# Redesigning a minibinder against a Rhodobacterales peptidase

The target is a peptidase from Rhodobacterales: MKKNFFDIGVLALGLALGFGGLSTAHAKPKVTETIKTYAVSATSVAGLVQEMNEKGPKGFWAFTDWYVRWTGDCKLSVTVDITLPKHKNPAKMPAEVRTKFDAMLAALTEHERQHGRHGIAAAQEIEAAGCAGGDAILKKYNAIDVKFDKTTDHGRKKGVVLR

The starting minibinder is: MERKIRFEDDDATIDIEFDEEEDDDGDVYLVIVTITITTDDPPTYFIFAFPAGDDDDDELEQFLKLLFKYFLEEEE

Co-folded model of the target and the binder:
């Protein structure tokens, strides 16, 4: 599965979809995830914490919005928007600070990606139900998001810390 | 499933598109990943194929984690 198979793989993808018919073309949700960043530049732990507290989306260090839509014929789409911090010049951070920041950022990224997965799972469940009870399913997954943040202390229990 | 991931930066956009191939039973056995890097220069394209297997040791997930890391740790 190396680069040399990719041209052939592209052609094979078209053939696989051709067998699915209408159910293949319309039954699968369309998912678009967008990752955006805000800039931080401090070179100390305290400075980075202050910047993220000040610049982070909605008062958090990162944030994920997901939205599920469906049409009257039950064609689903999902948007997932993730906002994360990015350092303007990582080389300016002392090695110890950079190591801590990168570890925190890896944990923060995984935390936000899990929020995105909840939105995708909601869409998949709604599609499987033929869009019956879609609002109740959305309510369930919004509650899963809230519980996820509560039980992980907004990811702090899983490494979203900087000290 | 039609799935896209977009990384947006001031200087570049990285688009990652996923196409699943199914066997005769409808089980996904292969994921084709097309990466488009758009800068001020003409866009650059990469195409990869990953086996669709159990969620342990998932090569695609490991690849995505690497892409997130490089995007977030790249100097401006």
């Amino acid at each position: 599965m190396k680069k040399n198979f990719f041209d052939i793989g592209v052609l094979a993808l078209g053939l696989a979809l051709g067998f699915g018919g209408l159910s293949t073309a319309h039954a699968k949700p369309k998912v678009t995830e967008t990752i955006k960043t805000y800039a931080v530049s401090a070179t100390s732990v305290a400075g980075l914490v202050q910047e993220m507290n000040e610049k982070g989306p909605k008062g958090f260090w990162a944030f994920t919005d997901w939205y599920v839509r469906w049409t009257g014929d039950c064609k689903l789409s999902v948007t997932v928007d993730i906002t994360l911090p990015k350092h303007k010049n990582p080389a300016k951070m002392p090695a110890e600070v950079r190591t801590k920041f990168d570890a925190m950022l890896a944990a923060l990224t995984e935390h936000e990606r899990q929020h995105g997965r909840h939105g995708i799972a909601a869409a998949q469940e709604i599609e499987a139900a033929g869009c019956a009870g879609g609002d109740a399913i959305l309510k369930k997954y919004n509650a899963i998001d809230v519980k996820f943040d509560k039980t992980t202390d907004h990811g702090r229990k899983k490494g979203v810390v900087l000290r | 499933m039609e799935r896209k991931i977009r990384f947006e930066d001031d200087d570049a956009t990285i688009d990652i598109e996923f196409d699943e191939e199914e066997d005769d039973d409808g089980d996904v056995y292969l994921v084709i990943v097309t990466i488009t890097i758009t800068t001020d220069d003409p866009p650059t394209y990469f195409i990869f194929a990953f086996p669709a297997g159990d969620d342990d040791d998932d090569e695609l997930e490991q690849f995505l984690k690497l892409l997130f890391k490089y995007f977030l740790e790249e100097e401006e």

Nothing here was measured: every structure and every effect on binding is a model's prediction.

## Round 1

Consider Ile47Ser with Phe68Met, which sharply worsens predicted binding. In the baseline, here the starting binder, Phe68 sits on the helix against target Ile35, Thr109 and Arg113, while Ile47, on the fourth strand, has no lasting target contact. The variant cannot be placed reliably. Flexible methionine may fill the patch less well, or polar serine may weaken the binder's fold.

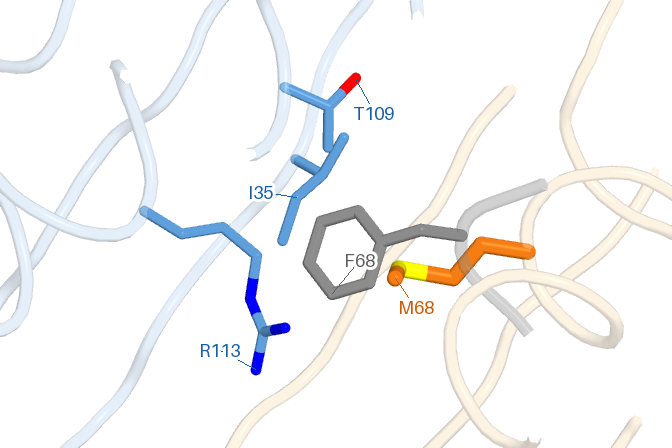
Phe68Met overlaid on the earlier pose by target Ile35, Thr109 and Arg113, with the old side chain gray, the new one orange and target residues blue. Each close-up shows one of several predicted models, with close polar atoms joined by dashes; some don't hold up in repeat predictions, and the text doesn't count them.

## Round 2

Next come Met1Leu, Ile32Leu, Glu74Arg and Glu75Gln. Predicted verdict: a loss, with no dependable pose. At the binder's ends, Met1 rested on target Val31, Glu75 rested on target Pro90, and Glu74 grazed target Lys86. Ile32 had no regular contact. An arginine near that lysine could be repelled, though any of the changes may be responsible.

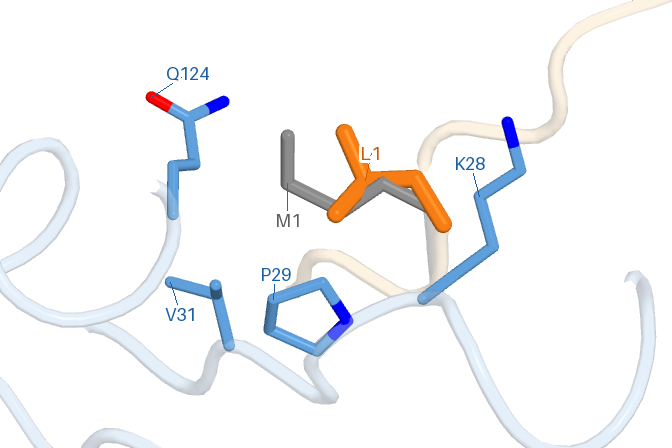
Met1Leu on the earlier pose, near target Lys28, Pro29, Val31 and Gln124.

## Round 3

Bottom line on Glu8Gln, Phe48Asn, Glu61Met and Phe68Tyr: much poorer predicted binding. Binder Glu8 lay along target Thr34 to Lys36, Glu61 formed a salt bridge with target Arg113, and Phe68 leaned on the same arginine. The variant has no trustworthy pose. It removes acids near basic target residues and makes Phe48, outside the steady interface, polar, which may disturb the fold.

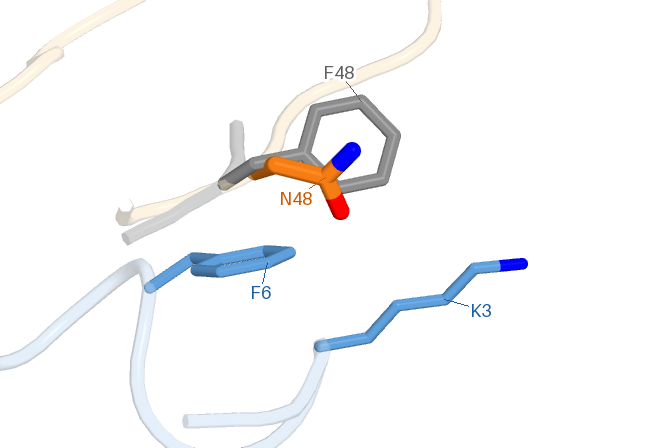
Phe48Asn on the earlier pose, near target Lys3 and Phe6.

## Round 4

Following Glu61Leu and Leu72Arg, the modelled complex shows severely impaired binding and an uncertain arrangement. Binder Leu72 nestled against target Leu84, Leu105 and Thr109, a largely greasy site that probably accommodates a long, charged side chain poorly. Leucine at 61 also cannot keep the salt bridge to target Arg113.

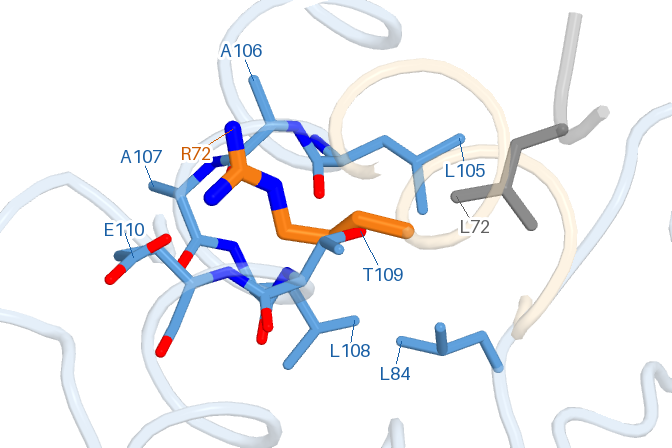
Leu72Arg on the earlier pose, beside target Leu84 and Leu105 through Glu110.

## Round 5

Compared with the baseline, Glu22Tyr, Ile47Glu, Phe50Ile and Glu59Ile are predicted to reduce affinity greatly. Only binder Glu22, on the second strand, had a stable contact, a salt bridge to target Lys28 that tyrosine cannot make. No convincing pose emerges. As in round 1, Ile47 turns polar, which hints that the binder's sheet needs it.

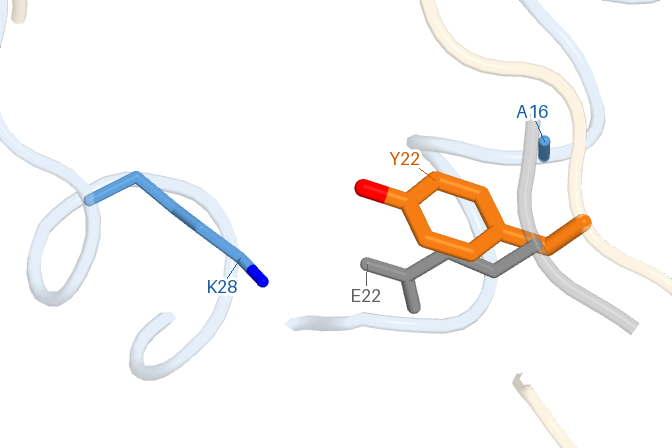
Glu22Tyr on the earlier pose, near target Ala16 and Lys28.

## Round 6

Consider Asp19Glu with Phe68Thr, which markedly worsens predicted binding and leaves the pose unresolved. Binder Asp19 had no lasting contact, and its replacement keeps the charge. Suspicion therefore falls on Thr68, which may be too small and polar to cover target Ile35, Thr109 and Arg113.

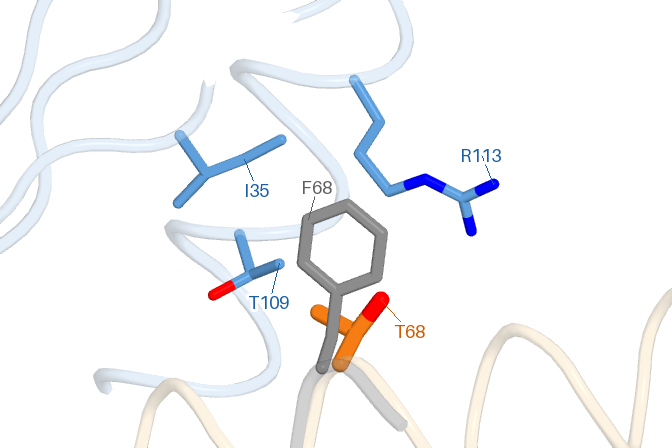
Phe68Thr on the earlier pose, facing target Ile35, Thr109 and Arg113.

## Round 7

This round pairs Arg3Tyr with Phe68Tyr. Predicted verdict: neutral, so the baseline stays. In a shifted pose, binder Tyr3 trades arginine's salt bridge with target Glu33 for a hydrogen bond, escapes the like charge of target Arg113, and touches target Phe19 and Ile120 as well as Val31. Binder Tyr68 keeps phenylalanine's contacts and also hydrogen-bonds to Glu33. Since it is tolerated here, Tyr68 alone is unlikely to explain round 3.

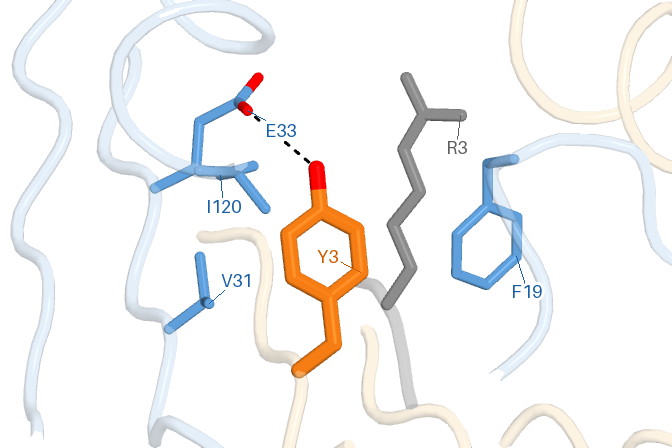
Arg3Tyr with target Phe19, Val31, Glu33 and Ile120.

## Round 8

Bottom line on Ile47Ser, Leu64Val, Phe68Met and Glu76Gln: far poorer predicted binding, without a reliable pose. Binder Leu64 only brushed target Arg113, and Glu76 lay against target Lys86. The other changes repeat round 1, so that pair is probably enough to account for the result.

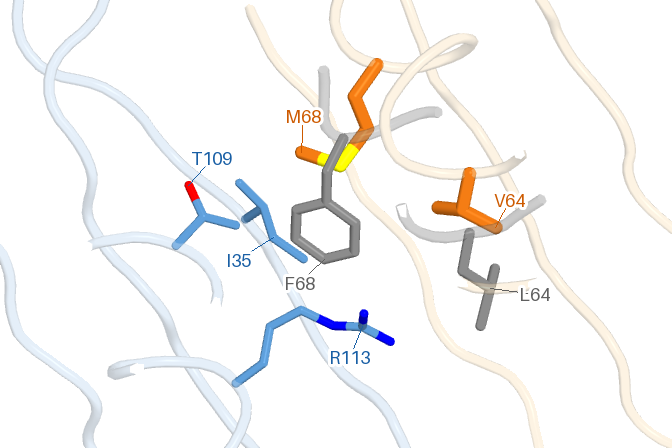
Phe68Met and Leu64Val on the earlier pose, by target Ile35, Thr109 and Arg113.

## Round 9

Following Ile32Phe, Ala49Val and Glu74Tyr, the complex shows heavily impaired binding in the model, and its pose is in doubt. Binder Glu74 just reached target Lys86, and the other positions had no regular contact, so the interface explains little. Larger side chains on the third and fourth strands might crowd the binder's own fold.

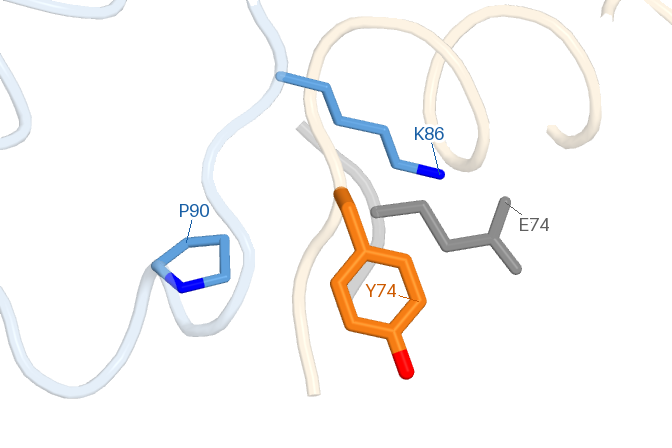
Glu74Tyr with target Lys86 and Pro90.

## Round 10

Glu73Leu with Glu76Gln is predicted to enhance affinity, and the pair enters the baseline. Binder Glu73, near the helix's end, sat against target Asp102, acid facing acid. In the shifted pose, Leu73 touches target Asp102 and Leu105, and its backbone hydrogen-bonds to target Arg98. Binder Gln76 loses glutamate's contact with target Lys86. Relief of charge repulsion is a plausible reason, though the changes were not separated.

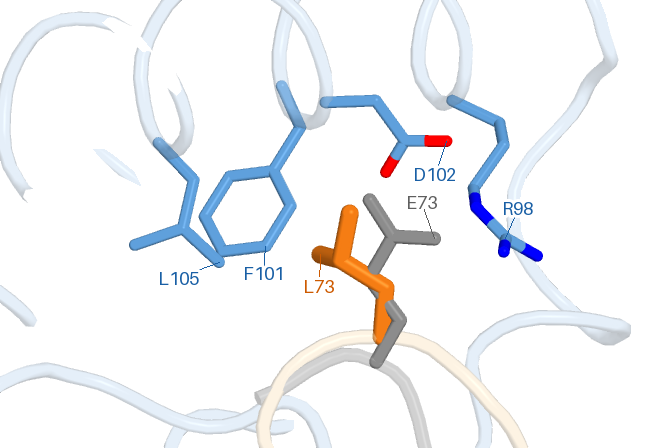
Glu73Leu with target Arg98, Phe101, Asp102 and Leu105, the old binder overlaid on the new pose.

## Round 11

Consider Ala12Gln with Thr13Val, which improves predicted binding and is carried forward. Neither second-strand position holds a target contact before or after, and binder Glu8 stops touching target Thr34. The contacts do not explain the gain, although valine's liking for strands might steady the binder.

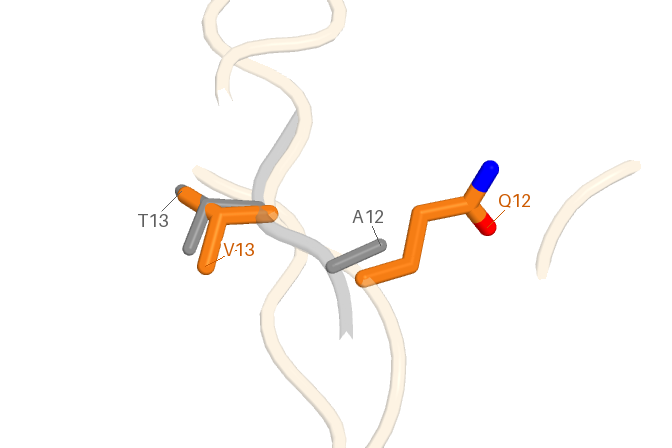
Ala12Gln and Thr13Val, with no target residue near enough to draw.

## Round 12

Now come Glu8Lys, Glu61Ile and Glu75Ile. Predicted verdict: a large loss, with no credible pose. Binder Glu8 lay against target Lys36, Glu61 bridged to target Arg113 and Arg117, and Glu75 hydrogen-bonded to the backbone of target Ala91. Isoleucine side chains cannot make those polar links, and Lys8 would put one positive charge beside another.

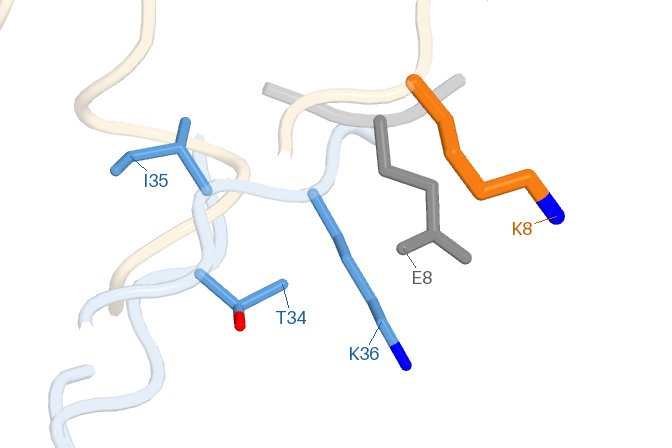
Glu8Lys on the earlier pose, alongside target Thr34, Ile35 and Lys36.

## Round 13

Bottom line on Arg3Asp and Glu8Asn: much poorer predicted binding, and no settled pose. Both lie on the binder's first strand, which pairs with a target strand. Asp3 would face target Glu33 with a like charge where arginine made a salt bridge, and Asn8 gives up the acid beside target Lys36. Both new residues are also poor strand formers.

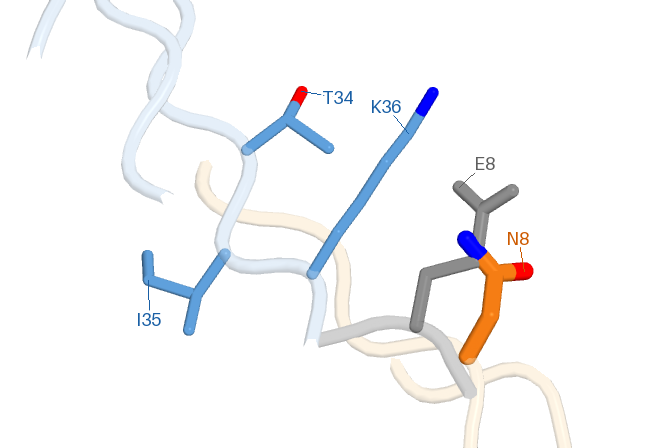
Glu8Asn on the earlier pose, alongside target Thr34, Ile35 and Lys36.

## Round 14

Following Phe7Leu, Ile16Val, Lys65Asn and Phe68Ile, the modelled complex shows improved binding, and all four join the baseline. Binder Leu7 and Ile68 still touch target Ile35, and Ile68 keeps target Arg113 while losing Thr109, so neither position seems to need a ring. Binder Asn65 hydrogen-bonds to Arg113, where lysine had leaned on target Glu110. Position 16 stays out of contact.

The pose shifts. Binder Glu8 gains a backbone hydrogen bond to target Thr37, while binder Phe48 and Leu67 reach target Ala12 and Phe5, respectively. Binder Arg3 and Ile5 lose their hold on target Glu33, and Arg3 leaves target Val31. No single change can take the credit.

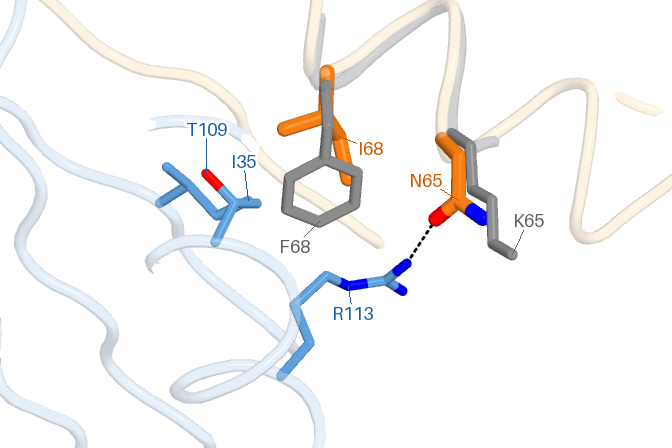
Phe68Ile and Lys65Asn with target Ile35, Thr109 and Arg113, the old binder overlaid on the new pose.

## Round 15

Compared with the baseline, Arg6Leu with Leu73Lys is predicted to reduce affinity. Binder Leu6 keeps arginine's backbone bonds to target Glu33 and Ile35 and its contact with Thr34. Binder Lys73 even adds a salt bridge to target Asp102. But the pose moves, parting binder Glu22 from target Lys28 and binder Phe48 from target Ala12. A new salt bridge does not guarantee a better design.

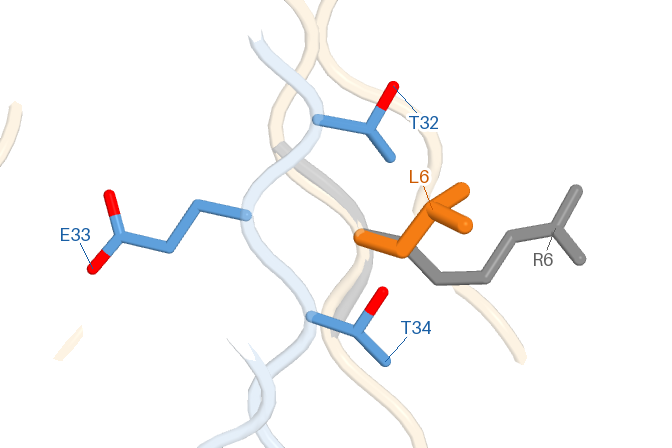
Arg6Leu with target Thr32, Glu33 and Thr34.

## Round 16

Consider Met1Ile, Leu30His, Phe48Val and Leu72Thr, which together greatly worsen predicted binding and leave the placement uncertain. All four binder positions made nonpolar contacts: Met1 with target Val31 and Ile120, Leu30 with target Leu17, Phe48 with target Ala12, and Leu72 with target Leu84, Leu105 and Thr109. Shorter or more polar replacements probably cover these surfaces less well.

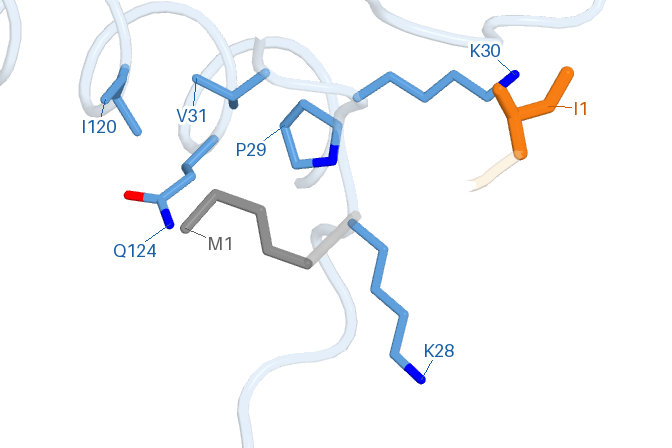
Met1Ile on the earlier pose, near target Lys28 through Val31, Ile120 and Gln124.

## Round 17

Here the changes are Gln12Glu and Glu61Ala. Predicted verdict: about neutral, and neither is kept. Binder Glu12 grazes target Lys86, as glutamine did, and now Lys2 too. Binder Ala61 gives up the salt bridges to target Arg113 and Arg117, and the binder's Glu22 and Phe48 contacts also lapse. Unless Glu12 compensates, those bridges look dispensable, so the earlier losses involving position 61 may reflect bulkier replacements or accompanying changes.

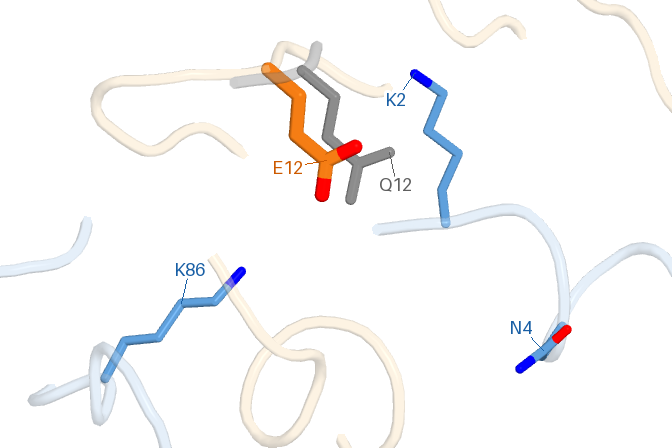
Gln12Glu with target Lys2, Asn4 and Lys86.

## Round 18

Bottom line on Ile5Leu, Leu60Val and Leu64Ile: improved predicted binding, and a new baseline. Binder Leu5 rests on target Glu33, which isoleucine only skimmed. Binder Ile64 now brushes target Glu33 and Arg113, while position 60 stays clear. Binder Arg3 regains target Val31 and its Glu33 salt bridge, and Met1 reaches target Lys28, although binder Glu22, Leu73 and Glu75 lose contacts. These modest swaps may seat the first strand more snugly.

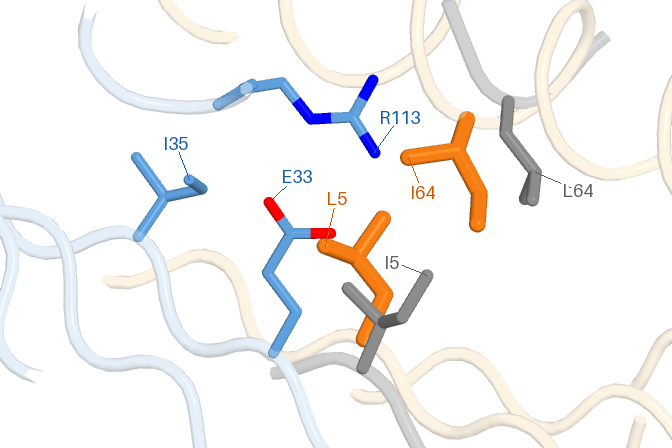
Ile5Leu and Leu64Ile with target Glu33, Ile35 and Arg113.

## Round 19

Following Asn65Lys and Leu67Phe, the complex shows badly impaired predicted binding, with no reliable pose. Binder Asn65 hydrogen-bonded to target Arg113, and Leu67 lay against target Phe5. Lysine could repel the arginine, but earlier baselines tolerated it, so crowding by Phe67 is at least as plausible.

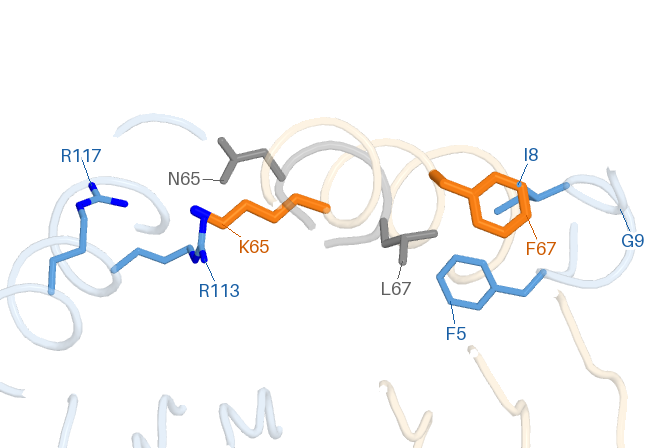
Leu67Phe and Asn65Lys on the earlier pose, near target Phe5, Ile8, Gly9, Arg113 and Arg117.

## What this target wants

The best design combines the changes from rounds 10, 11, 14 and 18. It is predicted to bind far better than the start, with a confidently modelled interface.

Its sequence is: MERKLRLEDDDQVIDVEFDEEEDDDGDVYLVIVTITITTDDPPTYFIFAFPAGDDDDDEVEQFINLLIKYFLLEEQ

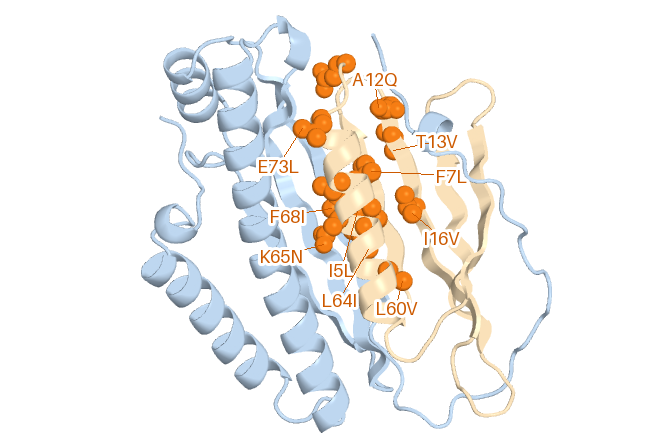
The final complex, with the target pale blue, the binder pale orange and side chains that differ from the start as orange spheres.

The predictions favor a binder whose residues 2 to 8 pair, backbone to backbone, with target Val31 through Thr37. Along that edge they favor arginine at binder position 3 opposite target Glu33, with tyrosine tolerated, leucines at 5 and 7, and glutamate at 8 beside target Lys36.

On the binder's helix, they favor a sizeable hydrophobic residue at 68 against target Ile35 and Arg113, leucine at 72 against target Leu84 and Leu105, and a neutral hydrogen-bonding residue at 65. Binder Ile14, Ile37, Phe46, Phe48, Leu67, Tyr70 and Phe71 supply nonpolar cover for target Phe5, Phe6 and Leu11. Binder acids meet target Lys28, Lys86, Arg113 and Arg117 in the final model, though Glu61 appears replaceable by alanine.

The predictions lean against like charges facing target Glu33, Lys36 or Asp102, against threonine at binder position 68, and against polar residues at binder positions 47, 48 and 72. Every change was tried alongside others, so these preferences remain inferences.